User: The target is a DUF3231 family protein from Paenibacillus.

Target sequence: MHDSGPLVGIQTEKLLEVIQKSAVLLKLYESLIMKAPTEADKKKLQQMHAESSKALSDSASLYTKLTGSPPTLLPVTVPFFSKYVDGIEMAILYNIYISRLYVLLMSTVVPDLLSLVLRISSEKNAQAANLNFIYAAHLGGKEELIHL

Starting binder sequence: MFDRFDRLSDLDDEDRAILNAFLSDKLYEFFLRAKRGETNADDIFDYLRRFYREFREYAEERRR

Here is the predicted structure of the unmutated complex.
């Protein structure tokens, strides 16, 4: 890790946590795609997986730019769930948590990197909103598609 | 509402960060309501339509 001072170190710890959580979220999406009860849900989950894969790659690149080394992650454990709706709940919470971590990063990143961090945070909020639509529709027993 | 997001793209970076924190909190509140069976898919559109007013008040309070 670069010896750039305490604020840079705190920033990279939060960014590493984001990268770790994002890697777990990708595996969670893969499991959800396999369990999706409808093609509509499957397509939405595939899109969110693709967006999250890009965001993870961008965040890892940011980490490497800031530290000079690629991120070293703890082993990624796929969260276990039996019911689809329980996995959707986990995905909502992961996206909200990751979005909040990006908000914390905004106060400490240099201006050139702020637009990337803001975009990813907004994407996580959008994913959480889409997953909330899926969650509410599934629990309510409604077949009507959520428009967004 | 989606027209509202277009206008929000004019916010500076500090206001965008505030918006993202605000949205994250509202999405958690919606999740908790849905988990308790207190809302459905139609209700989320009404919820999102109202938060624009709440966001403006929230942002004004934080800009002091």

Reply: All structures and binding effects discussed here are computational predictions, not measurements.

User: The first candidate changes asparagine 20 to tryptophan in the binder's first helix. The starting design has no reliable placement on the target, so Asn20 has no known partners. Is the predicted effect enhancing, neutral or detrimental?

Reply: Detrimental. The placement stays uncertain, so no contact explains the decline, and Asn20 is kept.

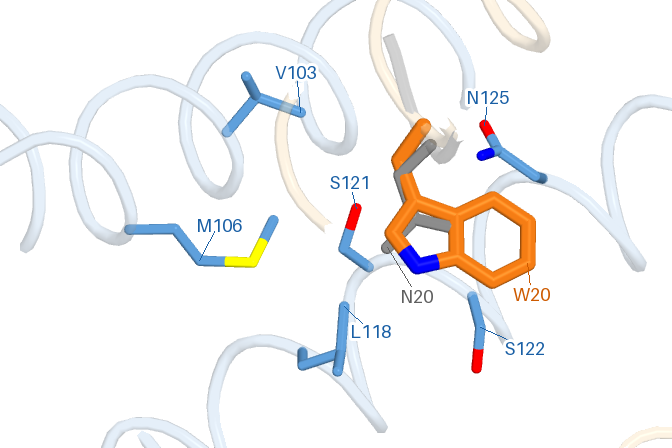
Asparagine 20 to tryptophan near target Ser121, Ser122 and Asn125, with the old side chain gray, the new one orange and target residues blue. Throughout, dashed lines are the polar contacts of just the one model drawn; the description keeps to bonds found in a majority of the models.

User: Verdict on lysine 35 to glutamine, further along that helix and also without assigned partners?

Reply: Predicted to be detrimental. A positive charge is removed, but with neither version convincingly docked, its role is unclear.

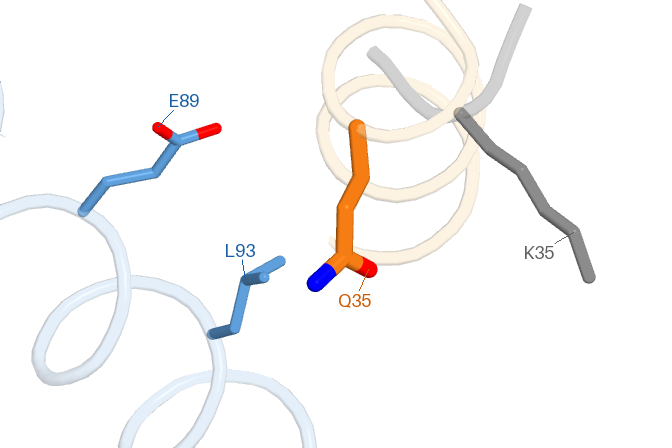
Lysine 35 to glutamine, overlaid near target Glu89 and Leu93.

User: Phe31, in the same helix, has no established contacts either. Is phenylalanine 31 to tryptophan expected to enhance or reduce affinity?

Reply: Expected to reduce it. The larger aromatic ring brings no dependable binding mode.

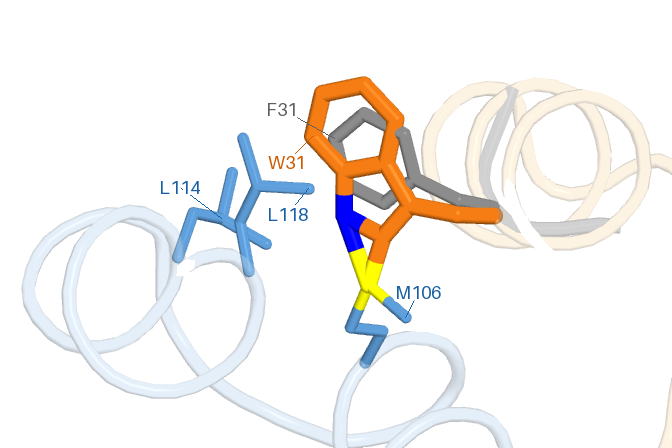
Phenylalanine 31 to tryptophan, overlaid near target Met106, Leu114 and Leu118.

User: Is phenylalanine 31 to arginine tolerated without loss of affinity?

Reply: No, predicted affinity falls. A flexible, charged side chain replaces the nonpolar ring, and the complex remains unresolved.

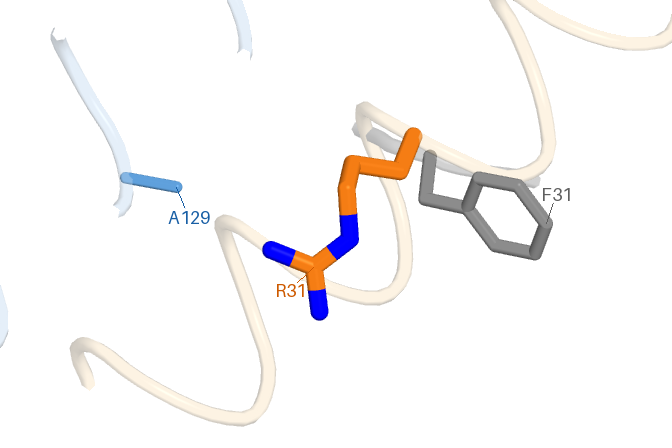
Phenylalanine 31 to arginine, overlaid near target Ala129.

User: How would you classify phenylalanine 31 to isoleucine?

Reply: Detrimental in the prediction. Docking is still uncertain, but the result suggests that hydrophobicity alone is not enough here.

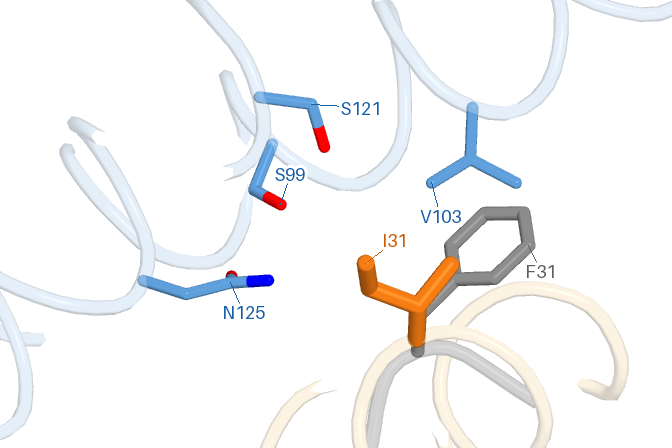
Phenylalanine 31 to isoleucine, overlaid near target Ser99, Val103 and Asn125.

User: And the verdict on phenylalanine 31 to valine?

Reply: Also computed to be detrimental, again without a trustworthy placement. Phe31 stays, perhaps because its size and flat shape both matter.

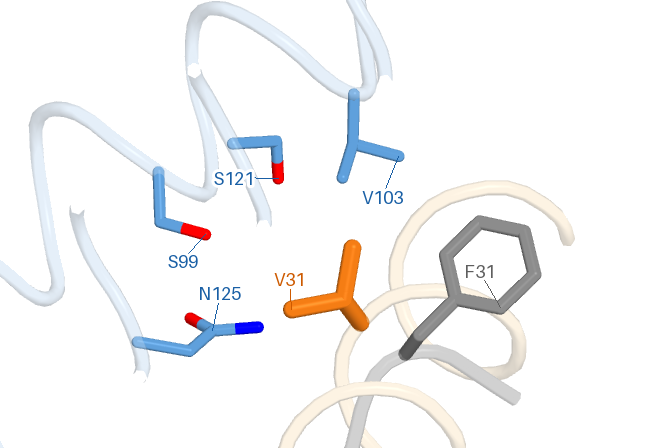
Phenylalanine 31 to valine, overlaid near target Ser99, Val103 and Asn125.

User: Back at Lys35, whose partners are undefined, should lysine 35 to leucine raise or lower affinity?

Reply: It is expected to lower it. No clear interface emerges, though leucine, like glutamine, gives up the charge.

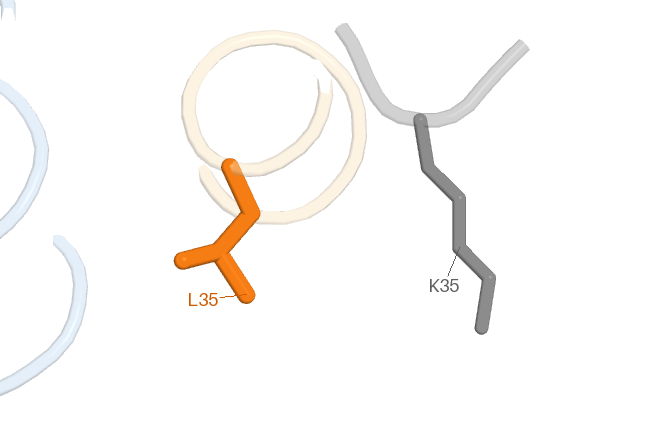
Lysine 35 to leucine, overlaid with no target residue close enough to draw.

User: Phe30 is another first-helix residue with no assignable contacts. Is phenylalanine 30 to methionine tolerated?

Reply: Yes, with predicted affinity about unchanged. Both versions dock ambiguously, so this says little about the site, and Phe30 remains.

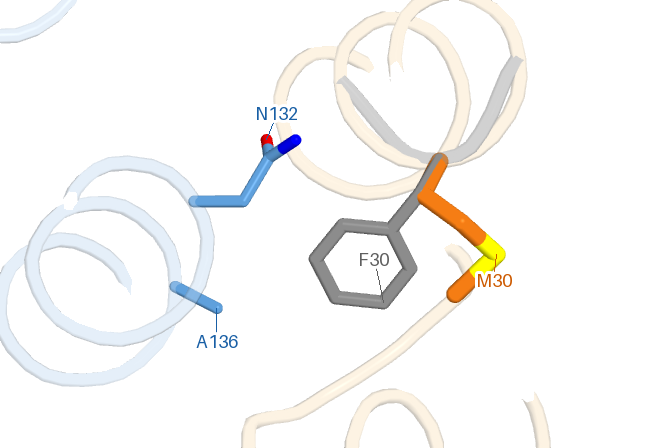
Phenylalanine 30 to methionine near target Asn132 and Ala136.

User: Classify leucine 27 to threonine, one turn earlier, where contacts are equally uncertain.

Reply: Predicted to be detrimental, with the placement still in doubt. Threonine is smaller, more polar and less suited to a helix, any of which might contribute.

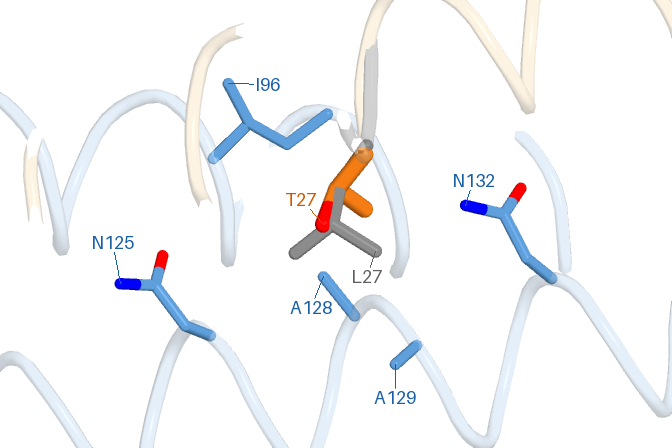
Leucine 27 to threonine near target Ile96, Ala128 and Ala129.

User: Arg7 lies in the binder's opening loop, with no known partner. Verdict on arginine 7 to isoleucine?

Reply: Strongly beneficial in the prediction, making this the best design so far. The binder now takes a defined position, yet Ile7 has no consistent contact with the target. The effect is presumably indirect, perhaps through the loop's shape or the removed charge. Later candidates carry Ile7.

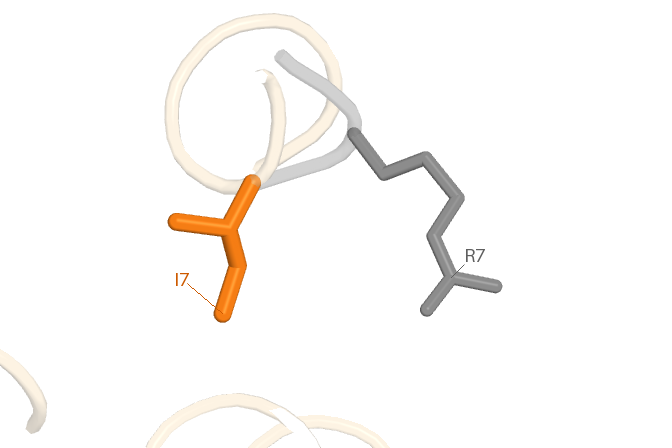
Arginine 7 to isoleucine, with no target residue close enough to draw.

User: In this design, Phe31 rests against target Glu89, Ile92, Leu93 and Tyr135. Is phenylalanine 31 to tyrosine expected to enhance or reduce affinity?

Reply: Expected to do neither. Tyr31 keeps those neighbors and adds a hydrogen bond to Glu89. That bond may only repay the cost of taking polar groups out of water. Phe31 is retained.

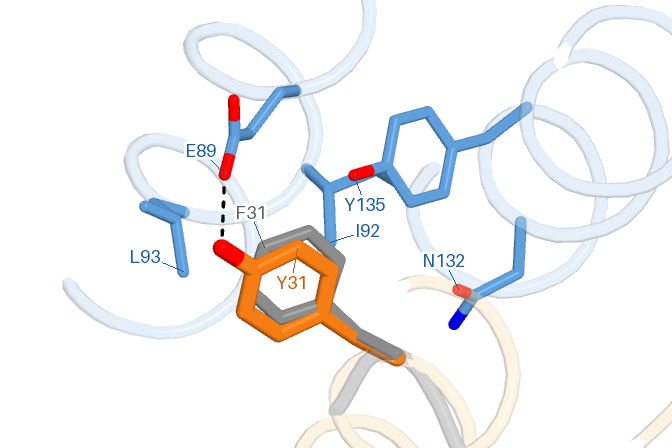
Phenylalanine 31 to tyrosine beside target Glu89, Ile92, Leu93 and Tyr135.

User: Lys35 forms a salt bridge with target Glu89 and leans on target Tyr135. Is lysine 35 to serine tolerated?

Reply: No, predicted affinity drops sharply, and the binder loses its defined placement. Serine has neither the charge to pair with Glu89 nor the length to lie along Tyr135. Since glutamine and leucine also fare worse in the starting design, the charge probably matters.

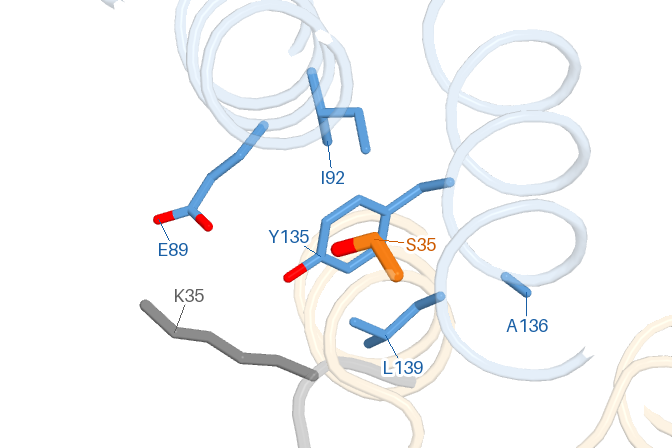
Lysine 35 to serine, overlaid near target Glu89 and Tyr135.

User: Leu48, in the binder's second helix, only grazes target Ala129. Classify leucine 48 to alanine.

Reply: Strongly detrimental, as modelled. Ala48 makes no lasting target contact. Elsewhere, binder Met1 loses target Asn130, and binder Ala41 loses target Phe133 and Ala136. Such scattered losses suggest that Leu48 supports the binder's own fold, holding other residues in position.

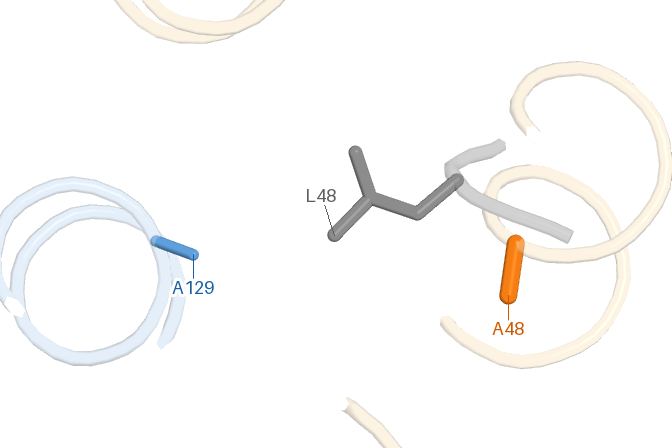
Leucine 48 to alanine near target Ala129.

User: In that helix, Ala41 nestles against target Phe133, Ala136 and Ala137. Verdict on alanine 41 to leucine?

Reply: Predicted to be highly detrimental, with no reliable complex left. The surfaces probably approach so closely here that a methyl group fits while leucine pushes them apart.

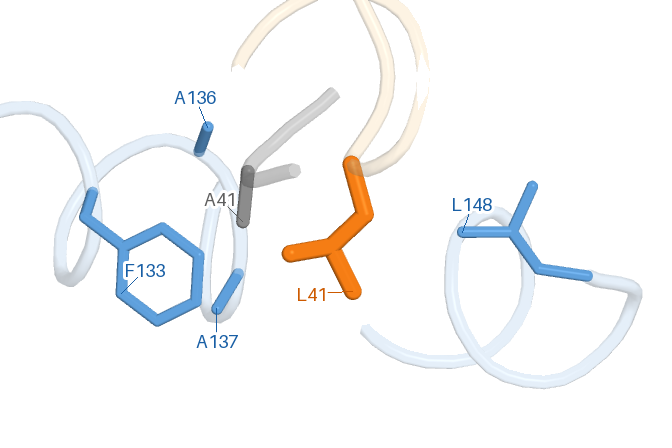
Alanine 41 to leucine near target Phe133, Ala136 and Ala137.

User: Its neighbor Asp42 just brushes target Phe133. Should aspartate 42 to isoleucine strengthen or weaken binding?

Reply: It is expected to weaken it. Ile42 finds no steady partner, and binder Phe2, Asn20 and Ala41 lose their packing against target Ala126, Ser121 and Ala136, respectively. Aspartate often stabilizes the start of a helix, so replacing it may disturb the binder's shape.

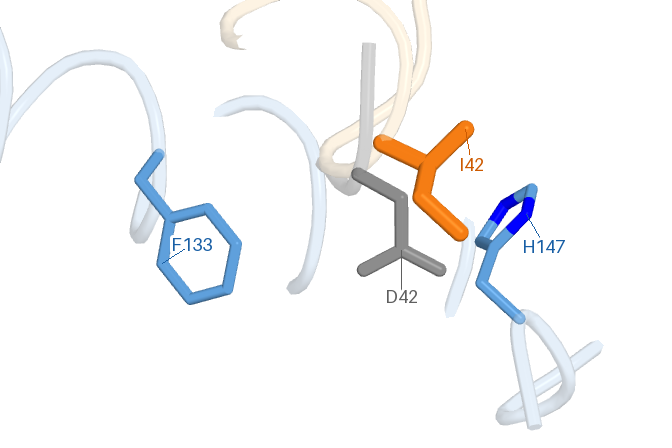
Aspartate 42 to isoleucine near target Phe133 and His147.

User: Ala17, in the first helix, makes only glancing contact with target Met106 and Leu118. Is alanine 17 to isoleucine tolerated?

Reply: Yes, and predicted affinity even improves. Ile17 packs against Met106, plausibly filling nonpolar space that alanine leaves open. Binder Ala34 also gains contact with target Ala136, while binder Phe2 and Ile44 lose target Ala126 and Asn132, respectively. With Ile7 and Ile17, this becomes the best design so far.

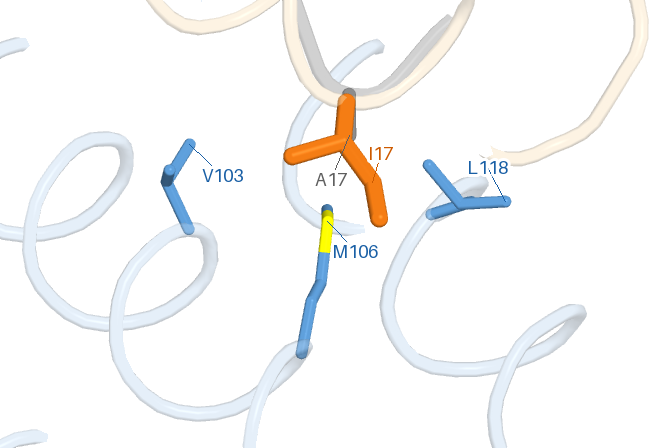
Alanine 17 to isoleucine near target Val103, Met106 and Leu118.

User: Phe5, in the opening loop, touches target Ala126. How would you classify phenylalanine 5 to isoleucine?

Reply: Neutral in the prediction. Ile5 keeps no regular target contact, which suggests that the ring's contact with Ala126 contributes little. With nothing gained, Phe5 stays.

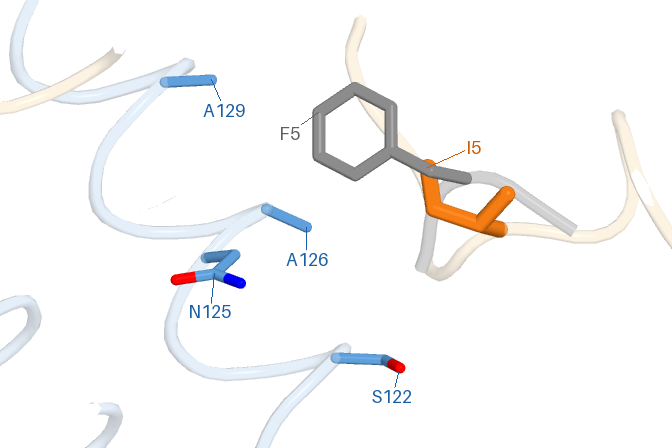
Phenylalanine 5 to isoleucine near target Ala126 and Ala129.

User: Ile17 sits against target Met106. Verdict on isoleucine 17 to glutamate?

Reply: Computed to be strongly detrimental, and the docking becomes uncertain. A charge is probably costly to bury against this nonpolar patch. That fits the order at this position: isoleucine ahead of alanine, and glutamate far behind isoleucine.

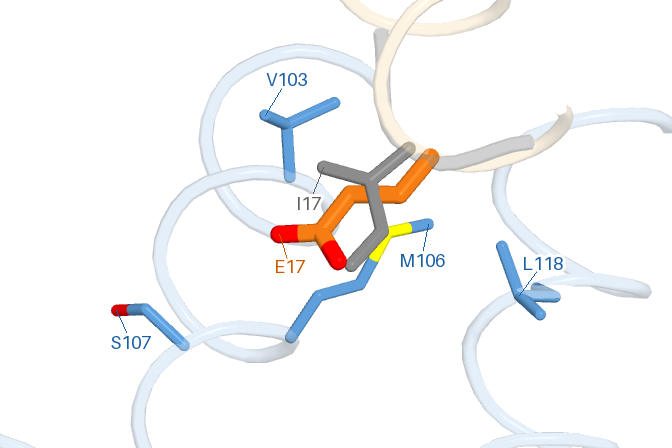
Isoleucine 17 to glutamate near target Val103, Met106 and Leu118.

User: Leu27 lies against target Asn125, Ala128 and Ala129, with a backbone hydrogen bond to target Asn132. Is leucine 27 to isoleucine expected to enhance or reduce affinity?

Reply: Expected to reduce it greatly. Ile27 keeps those contacts and even reaches target Ile96. However, binder Asn20 loses its hydrogen bond to target Ser121, and binder Phe30 and Ala34 separate from target Asn132 and Ala136, respectively. Isoleucine, like threonine, branches right next to the backbone, which may change how the helix seats along the target. Leu27 is kept.

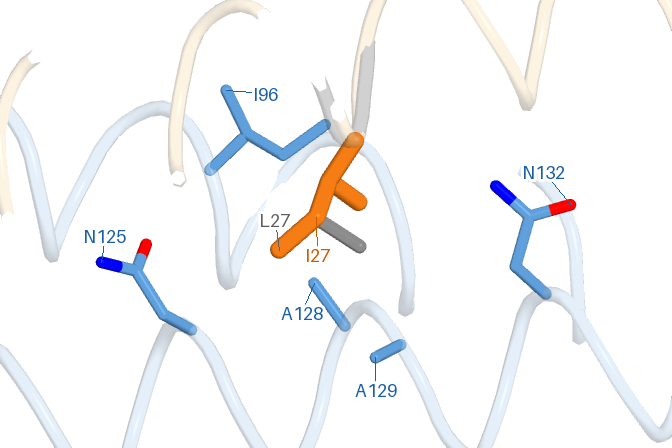
Leucine 27 to isoleucine near target Ile96, Asn125, Ala128, Ala129 and Asn132.

User: Which design is best overall?

Reply: The one combining arginine 7 to isoleucine with alanine 17 to isoleucine. It is predicted to bind far better than the starting design, with a confidently modelled interface.

Final binder sequence: MFDRFDILSDLDDEDRIILNAFLSDKLYEFFLRAKRGETNADDIFDYLRRFYREFREYAEERRR

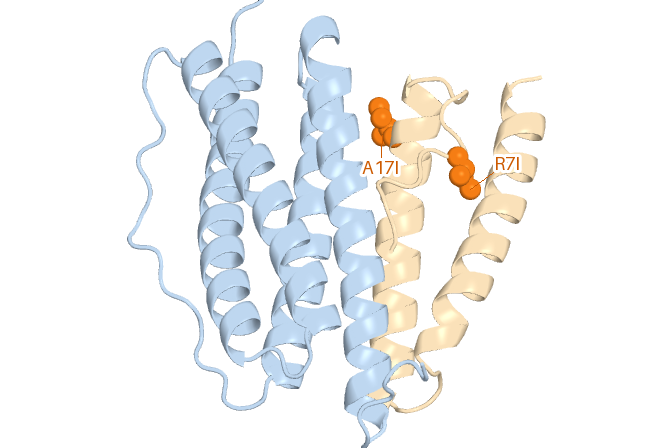
The final complex, with the target pale blue, the binder pale orange and the substituted side chains as orange spheres.

User: What does this target want from a binder?

Reply: The predictions favor a long helix laid against the target's helices, with side chains closely matched in shape. On the binder, that means a nonpolar residue such as isoleucine at 17 for target Met106, and leucine at 27 against target Asn125, Ala128 and Ala129. Position 31 suits phenylalanine or tyrosine beside target Ile92, Leu93 and Tyr135, and position 35 suits lysine paired with target Glu89. In the second helix, a small alanine at 41 allows close approach to target Phe133.

The model also shows binder Asn20 hydrogen bonding to target Ser121 and Ser122, and binder Ser24 and Asp25 engaging target Arg100, though no candidate tests the latter pair. Binder Ile7, Asp42 and Leu48 are favored despite little or no target contact, probably for structural reasons.

The predictions argue against a negative charge at 17, branching next to the backbone at 27, losing the charge at 35, adding bulk at 41 and trimming Leu48. An extra contact is no guarantee of a predicted gain, especially when the rest of the interface loosens to make it.